Substitutions in a nanobody directed at FlgN

The target is the flagellar biosynthesis protein FlgN from Marivita, possibly a single domain of it: MADDDKLTRVLEVMDARVQLFRSNLASELRLKDELRAQQVAITRQEDTLIACLSERSVQQPATFKARELRLQKLVEDQLRLQPVLARAAIQRTHTQDQLSAALRQKLAIELGIERRDRDKARSSVYSAGDQLLFERNKRR

The starting binder is a nanobody (VHH): QVQLQESGGGLVQAGGSLRLSCAASGSNISDYRVGWYRQAPGKQREFVAISYRRVKLYAGSVKGRFTISRDNAKNTVYLQMNSLEPEDTAVYYCNVKDVGERYWGQGTQVTVSA

Structure prediction before any mutation:
């Protein structure tokens, strides 16, 4: 009785952990998409400004300077984004590992409960059969 | 696929000069965006210089002291560093970018003593 309650309680805890890790991973995947979109957007702006600056002989000096400053900022923004992307990737891998471990532990507990329940059913059938044989033998 | 090898780093006194080289192999990089970046201990990697076609861009902290250049015949990118200051101490990395790929070298140490 107390051991059965413990296994059921452990399974409930493991189930909650699995759902937590799944929720975390979903959020981390959304962040990945947002960061990727930022990376793409910065790269497109860099390429556009470089193309414009490559034709500088037809640009006014104030326009050229503004584009140069904007490009410098974009180059710096792209560089700052790289460690953010790296940390996010590490966090996703960590969460995936946690989820995998929790799923393995949950399965192990489920299989243990299934084996115990099968053993109890076998013992109950055995005891009932023995009782019926005993009662039949008395009448006779 | 491009391999990059930096060289030319070393120890130098403040006010001195160094010339870094970045030799590329595997592909001709004459049409690639090239650049130099640096990372001091405990700090994030920062932009130093880039060159693409006629465009050259420098970080404010090095403008007027550093010059990026290329020798396309040698498939090599250079960074001439003049009037070096102790705050220029860092590992310097060469970077090249084509349409779909970025390539980094392993870096060369520059140490500027007071």
């Amino acid at each position: 009785m107390a051991d059965d309650d413990k296994l059921t309680r452990v399974l409930e805890v493991m189930d909650a952990r699995v759902q937590l890790f799944r929720s975390n991973l979903a959020s981390e995947l959304r962040l990945k998409d947002e960061l990727r979109a930022q990376q793409v957007a910065i790269t497109r702006q860099e390429d556009t400004l470089i193309a414009c600056l490559s034709e500088r002989s037809v640009q006014q000096p104030a326009t050229f300077k503004a584009r140069e400053l904007r490009l410098q900022k974009l180059v710096e923004d792209q560089l700052r984004l790289q460690p953010v992307l790296a940390r996010a990737a590490i966090q996703r891998t960590h969460t995936q590992d946690q989820l995998s471990a929790a799923l393995r532990q949950k399965l192990a507990i489920e299989l243990g409960i299934e084996r115990r329940d099968r053993d109890k059913a076998r013992s109950s059938v055995y005891s009932a059969g023995d009782q019926l044989l005993f009662e039949r033998n008395k009448r006779r | 696929q491009v391999q990059l090898q930096e060289s030319g780093g070393g120890l130098v006194q403040a006010g001195g000069s160094l010339r870094l080289s970045c030799a590329a192999s595997g592909s001709n990089i004459s049409d690639y965006r090239v650049g130099w970046y640096r990372q001091a201990p405990g700090k994030q990697r920062e932009f130093v210089a880039i060159s693409y076609r006629r465009v050259k861009l420098y970080a404010g902290s090095v403008k007027g002291r550093f010059t990026i250049s290329r020798d396309n015949a040698k498939n090599t990118v250079y960074l001439q560093m003049n009037s070096l200051e102790p705050e220029d101490t860092a590992v310097y990395y060469c970077n090249v970018k084509d349409v779909g790929e970025r390539y980094w070298g392993q870096g060369t140490q520059v140490t500027v003593s007071a």

All structures and binding outcomes here come from computation, not measurement. Residues are numbered sequentially along each chain, not by an antibody scheme.

The site is a helical surface that mixes hydrophobic and acidic side chains. At the start, the binder's CDR2 lies across target I50, L53, S54, E68, L71, Q72 and V75, while framework residues F47 and Y37 rest on target V75 and L79. Binder R33, K63 and K97 form salt bridges with target E46, E68 and D47, respectively. Each candidate is built from and compared with the baseline, the best design so far.

1. If R33I and Y52I are tested together, they should come out behind the baseline. In the starting design, R33 in CDR1 pairs with target E46, and Y52 in CDR2 lies against target I50. Isoleucine cannot form a salt bridge, which may matter, but the candidate has no reliable pose and the two effects cannot be separated.

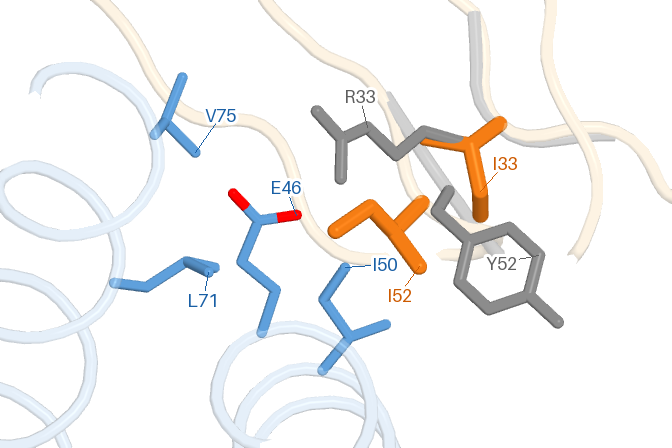
R33I and Y52I laid onto the earlier pose near target E46, I50, L71 and V75, with old side chains gray, new ones orange and target residues blue. Dashes in these pictures mark polar contacts in a single prediction; the discussion ignores those that don't recur across predictions.

2. The R102Y variant is thought to leave this binder far better able to bind the target. The CDR3 arginine only grazes target T43, E46 and Q78, whereas tyrosine settles against Q78 and Q82. A flat ring probably covers these glutamines better than a flexible charged chain does. Binder V55 also gains contact with target I50. This becomes the baseline.

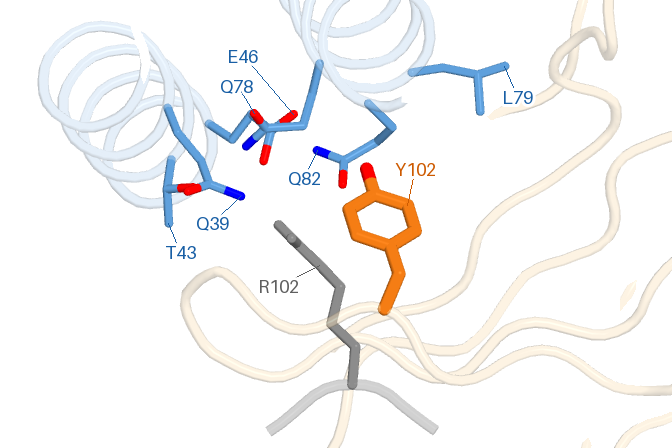
R102Y with target T43, E46, Q78 and Q82.

3. Given Y52L and L57P, the model would expect greatly diminished binding. These CDR2 substitutions replace the ring beside target I50 and the leucine nestled among target E68, L71 and Q72. Proline has less reach and constrains the backbone, but without a credible pose neither change can be singled out.

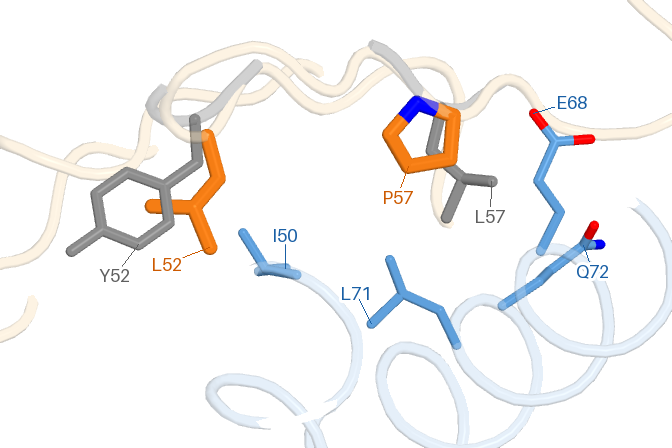
Y52L and L57P laid onto the earlier pose beside target I50, E68, L71 and Q72.

4. If R54H and L57S are made, binding is likely to be much poorer. In the baseline, R54 in CDR2 hydrogen bonds to the backbone of target S54 and lies against target R56 despite their like charges. Both replacements are shorter, and serine offers little hydrophobic surface to target L71. No dependable pose emerges to show which matters.

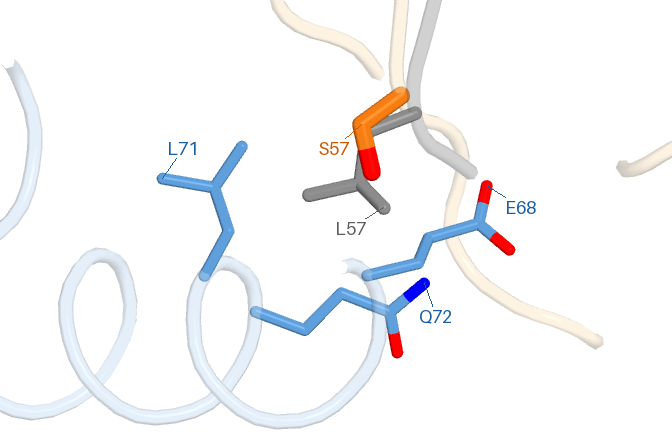
L57S with target E68, L71 and Q72.

5. For Y52V with Y102Q, the computed verdict is neutral. Valine keeps the contact with target I50, while glutamine at 102 gives up the ring's packing and only brushes target Q82. Binder R53 gains contact with target S54, and V55 loses target I50. The contacts do not explain the tie, though opposing effects could cancel. The baseline stays.

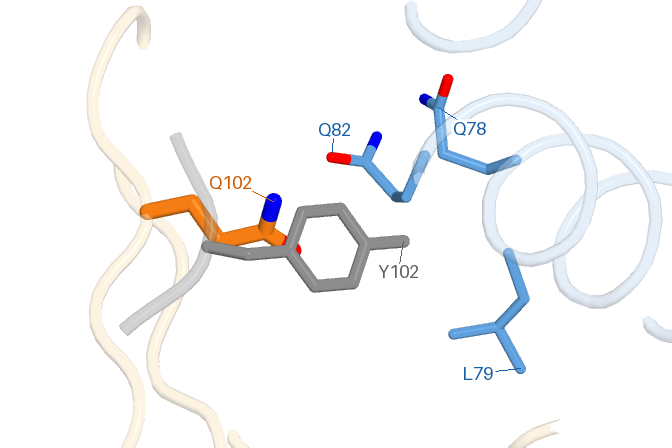
Y102Q with target Q78, L79 and Q82.

6. Consider L57H. Relative to the baseline, predicted affinity is sharply lowered, and no convincing pose remains. As a lone substitution, this points directly at position 57. Leucine fits against target L71, E68 and Q72, and a rigid, polar ring probably matches neither its shape nor its hydrophobic character.

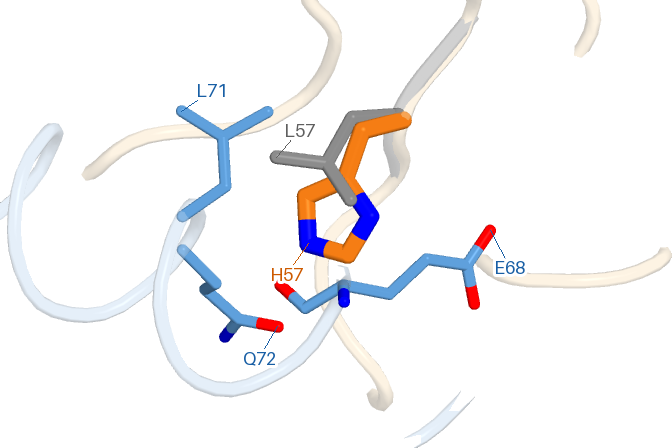
L57H laid onto the earlier pose beside target E68, L71 and Q72.

7. A candidate carrying R33N and R54H should come out far behind the baseline. Asparagine loses the salt bridge to target E46 and merely skims target I50. Histidine loses the hydrogen bond to target S54 and hardly reaches target R56. Two long arginines give way to shorter groups, and either loss could contribute.

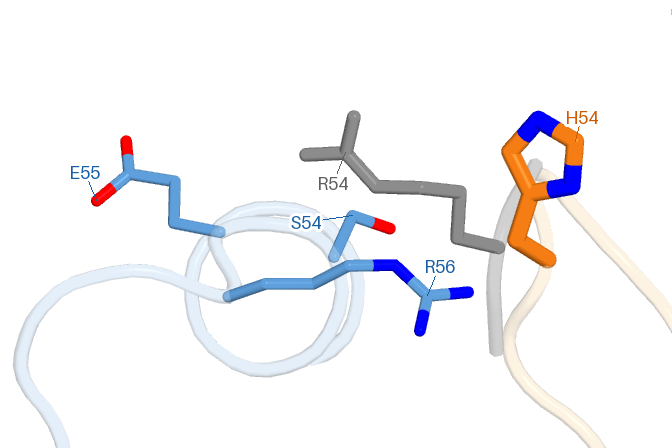
R54H with target S54, E55 and R56.

8. The variant with R53W and Y58Q is thought to be much less able to bind. Both CDR2 residues are peripheral in the baseline, with R53 just touching target S54 and Y58 just touching target Q72. The candidate has no reliable pose, and such light contacts do not account for so large a drop.

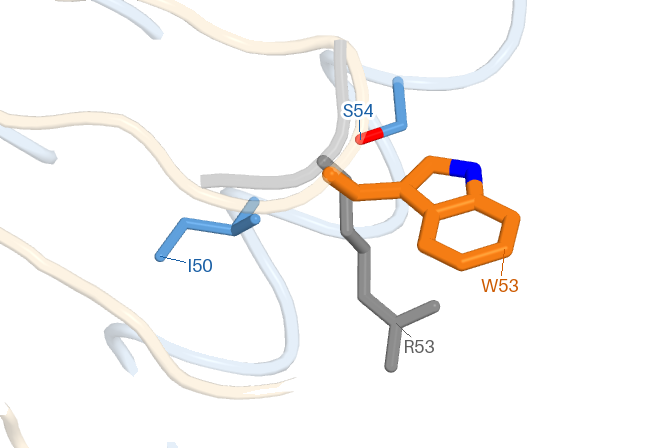
R53W with target I50 and S54.

9. Given L57I and K97R, the model would expect strongly diminished binding. Yet isoleucine still meets target E68, L71 and Q72, and arginine forms salt bridges with target E46 and D47, where the baseline's CDR3 lysine makes only glancing contacts. The contacts leave this result unexplained: added salt bridges do not guarantee a better prediction.

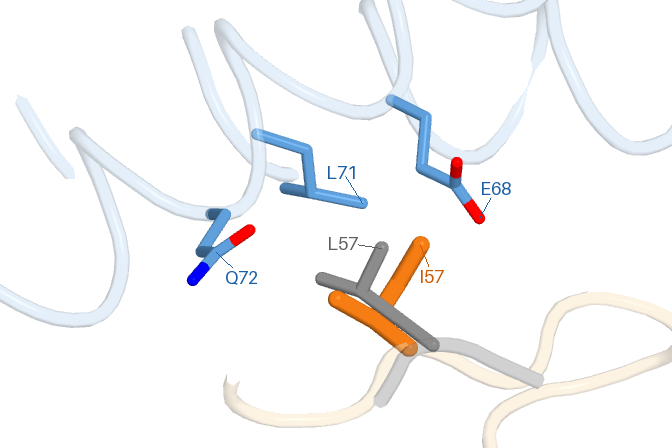
L57I with target E68, L71 and Q72.

10. If R54Y is made, binding is likely to be poorer. Tyrosine only grazes target S54, giving up arginine's hydrogen bond to that backbone and its packing against target R56. The repulsion between like charges goes too, but the ring seems to add bulk without supplying a useful contact in exchange.

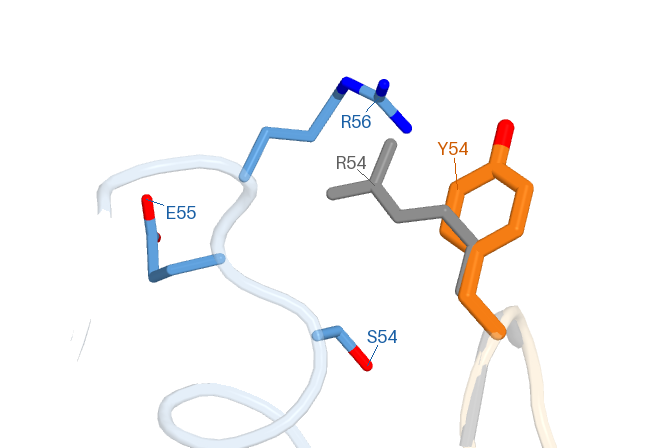
R54Y with target S54, E55 and R56.

11. For Y52V, L57R and K97Q together, the computed verdict is a large loss, with no trustworthy pose. The substitutions shrink the side chain beside target I50, put a charge next to target L71 and remove one near target E46. Y52V appears in an earlier tie, so suspicion falls more on the other two, particularly the loss of leucine.

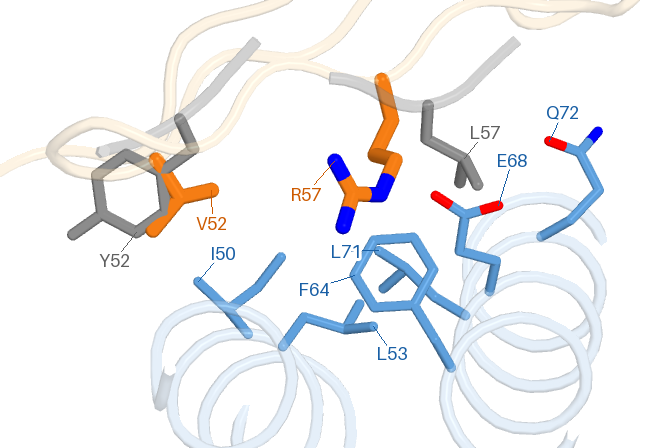
L57R and Y52V with target I50, L53, E68, L71 and Q72.

12. Consider R54G with V55Y. Predicted affinity is raised. Glycine gives up the arginine's contacts. Valine at 55 touches target I50, L53 and S54, whereas tyrosine covers I50, L53 and L71 and hydrogen bonds to E68, a good match for a hydrophobic patch with an acidic edge. Elsewhere, binder Q44 and R45 engage target R80, and K97 hydrogen bonds to target T43. Glycine may help the loop adjust, but neither substitution is isolated. Both enter the baseline.

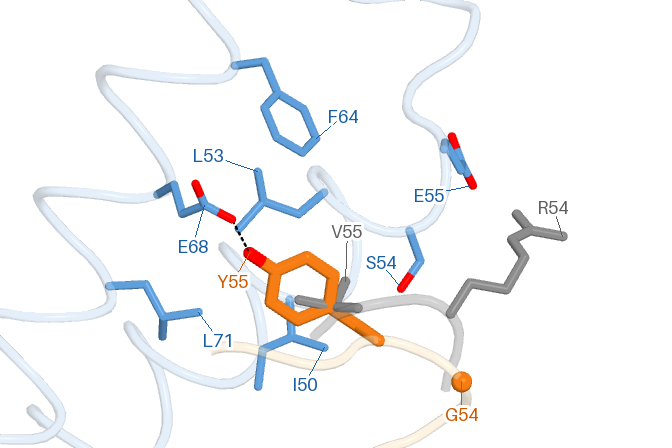
V55Y and R54G with target I50, L53, S54, E68 and L71.

13. If Y102A is tested, it should come out behind the baseline. Alanine is too short to keep the ring's contacts with target Q78 and Q82, and binder Q44 and R45 also let go of target R80. The tyrosine may therefore help seat the neighboring framework as well as make its own contacts.

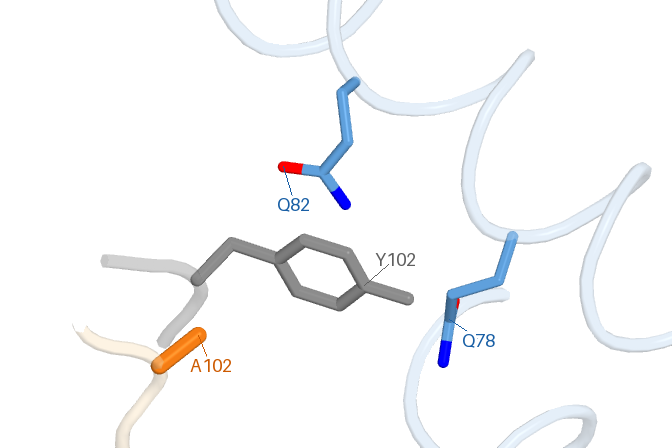
Y102A with target Q78 and Q82.

14. The variant with Y58L and Y102S is thought to be less able to bind. Position 58 has no lasting target contact before or after. Serine, like alanine, loses target Q78 and Q82, and the framework contacts with target R80 disappear again. The parallel suggests that shortening 102 is the main cost, although Y58L is not tested alone.

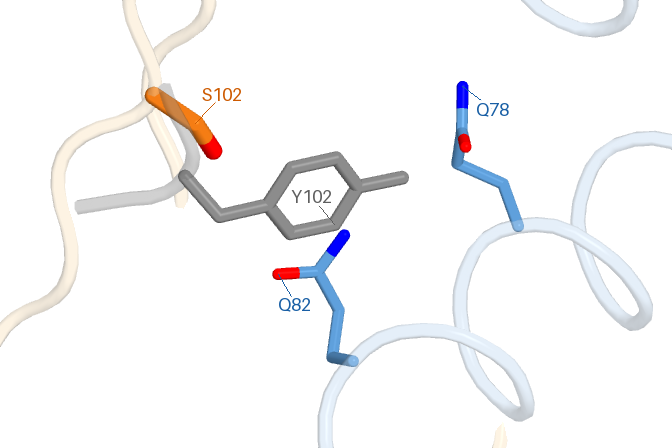
Y102S with target Q78 and Q82.

15. Given N28S, V99G and G100A, the model would expect improved binding. Position 28 in CDR1 makes no steady contact in either form. In CDR3, the new G99 lightly touches target T43, which valine does not. Position 100 goes from brushing target Q39 to packing against Q39 and V40, with a backbone hydrogen bond to Q39. The loop may lie closer to the helix, though the credit is shared. All three join the baseline.

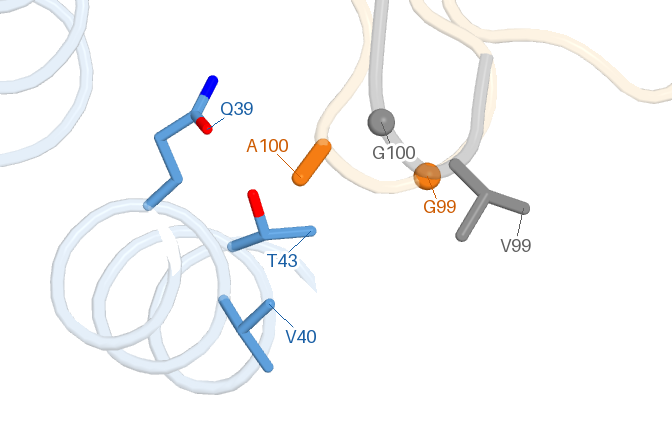
G100A and V99G with target Q39, V40 and T43.

16. If Y52N is made, binding is likely to be comparable. Asparagine still contacts target I50, which gains binder R53 as a neighbor and loses Y55. Together with the valine tie, this suggests that position 52 does not require an aromatic ring. The baseline keeps its tyrosine.

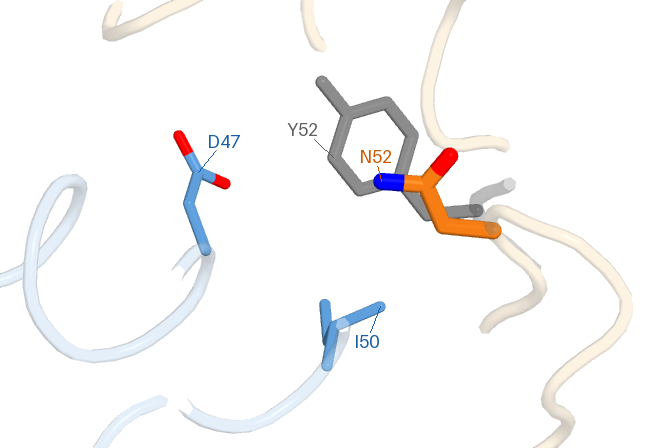
Y52N with target D47 and I50.

17. For R33S with L57Y, the computed verdict is a heavy loss. Serine abandons the salt bridge to target E46, and tyrosine keeps only target L71 of leucine's three partners. Binder Y55 loses target L71, K63 loses E68 and K97 loses its hydrogen bond to T43, although Y102 gains one to Q78. The larger ring may crowd its neighbors, but the missing arginine could matter as much.

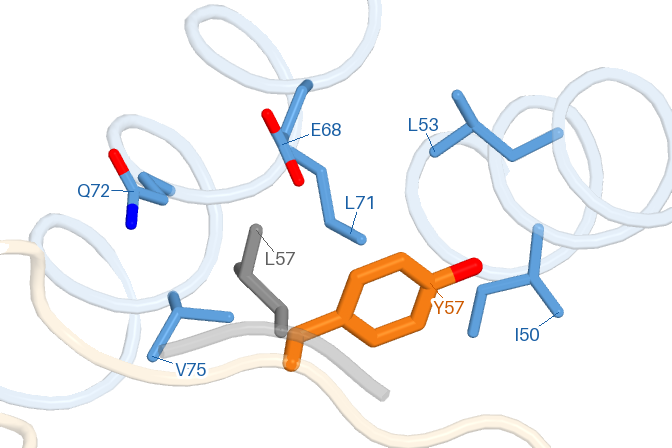
L57Y with target E68, L71 and Q72.

18. Consider Y55S. Predicted affinity is greatly lowered. Serine only skims target S54, losing the packing on I50, L53, E68 and L71 and the hydrogen bond to E68. The whole pose shifts: binder Y37 moves from target L79 to V75, F47 and Y52 lose their partners, and R33 and Q44 pick up target I50 and E76. The tyrosine appears to anchor this arrangement in a way a hydroxyl alone cannot.

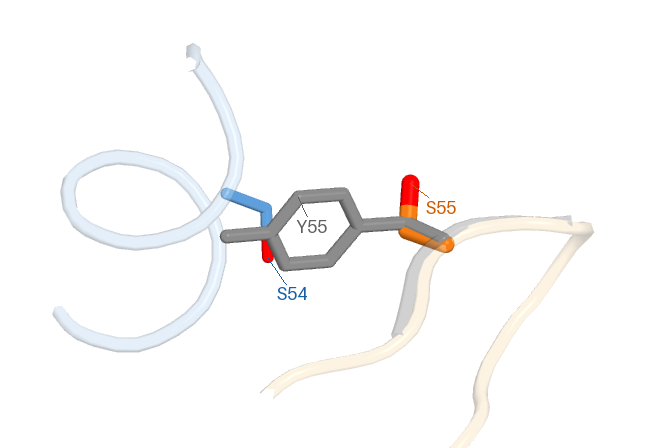
Y55S beside target S54, with the old binder laid onto the new pose.

The best design overall is candidate 15, which carries N28S, R54G, V55Y, V99G, G100A and R102Y. It is predicted to bind far better than the start, with moderate confidence in the modelled interface.

Its sequence is: QVQLQESGGGLVQAGGSLRLSCAASGSSISDYRVGWYRQAPGKQREFVAISYRGYKLYAGSVKGRFTISRDNAKNTVYLQMNSLEPEDTAVYYCNVKDGAEYYWGQGTQVTVSA

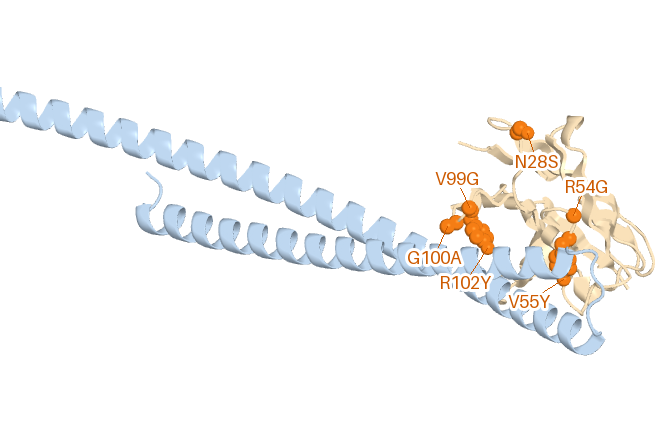
The final complex, with the target pale blue, the binder pale orange and side chains that differ from the start as orange spheres.

The predictions favor a binder that covers the target's hydrophobic patch while satisfying its polar edges. At the center they favor tyrosine at binder position 55, spanning target I50, L53 and L71 and hydrogen bonding to E68, alongside leucine at 57. In CDR3 they favor tyrosine at 102 against target Q78 and Q82 and, as a pair, small residues at 99 and 100 near target Q39, V40 and T43. Framework Y37, R45, F47 and W104 cover target V75 and L79 in the final model but are never varied.

Positive residues face the acidic edges, with binder R33 and K97 at target E46 and K63 at E68. Every candidate replacing R33 or K97 fares worse, though always alongside other substitutions. Position 52 accepts a smaller side chain, and 54 can be glycine when 55 is tyrosine. The changes the predictions most clearly discourage are replacing L57, cutting Y55 or Y102 down to a small residue, and putting a ring at 54.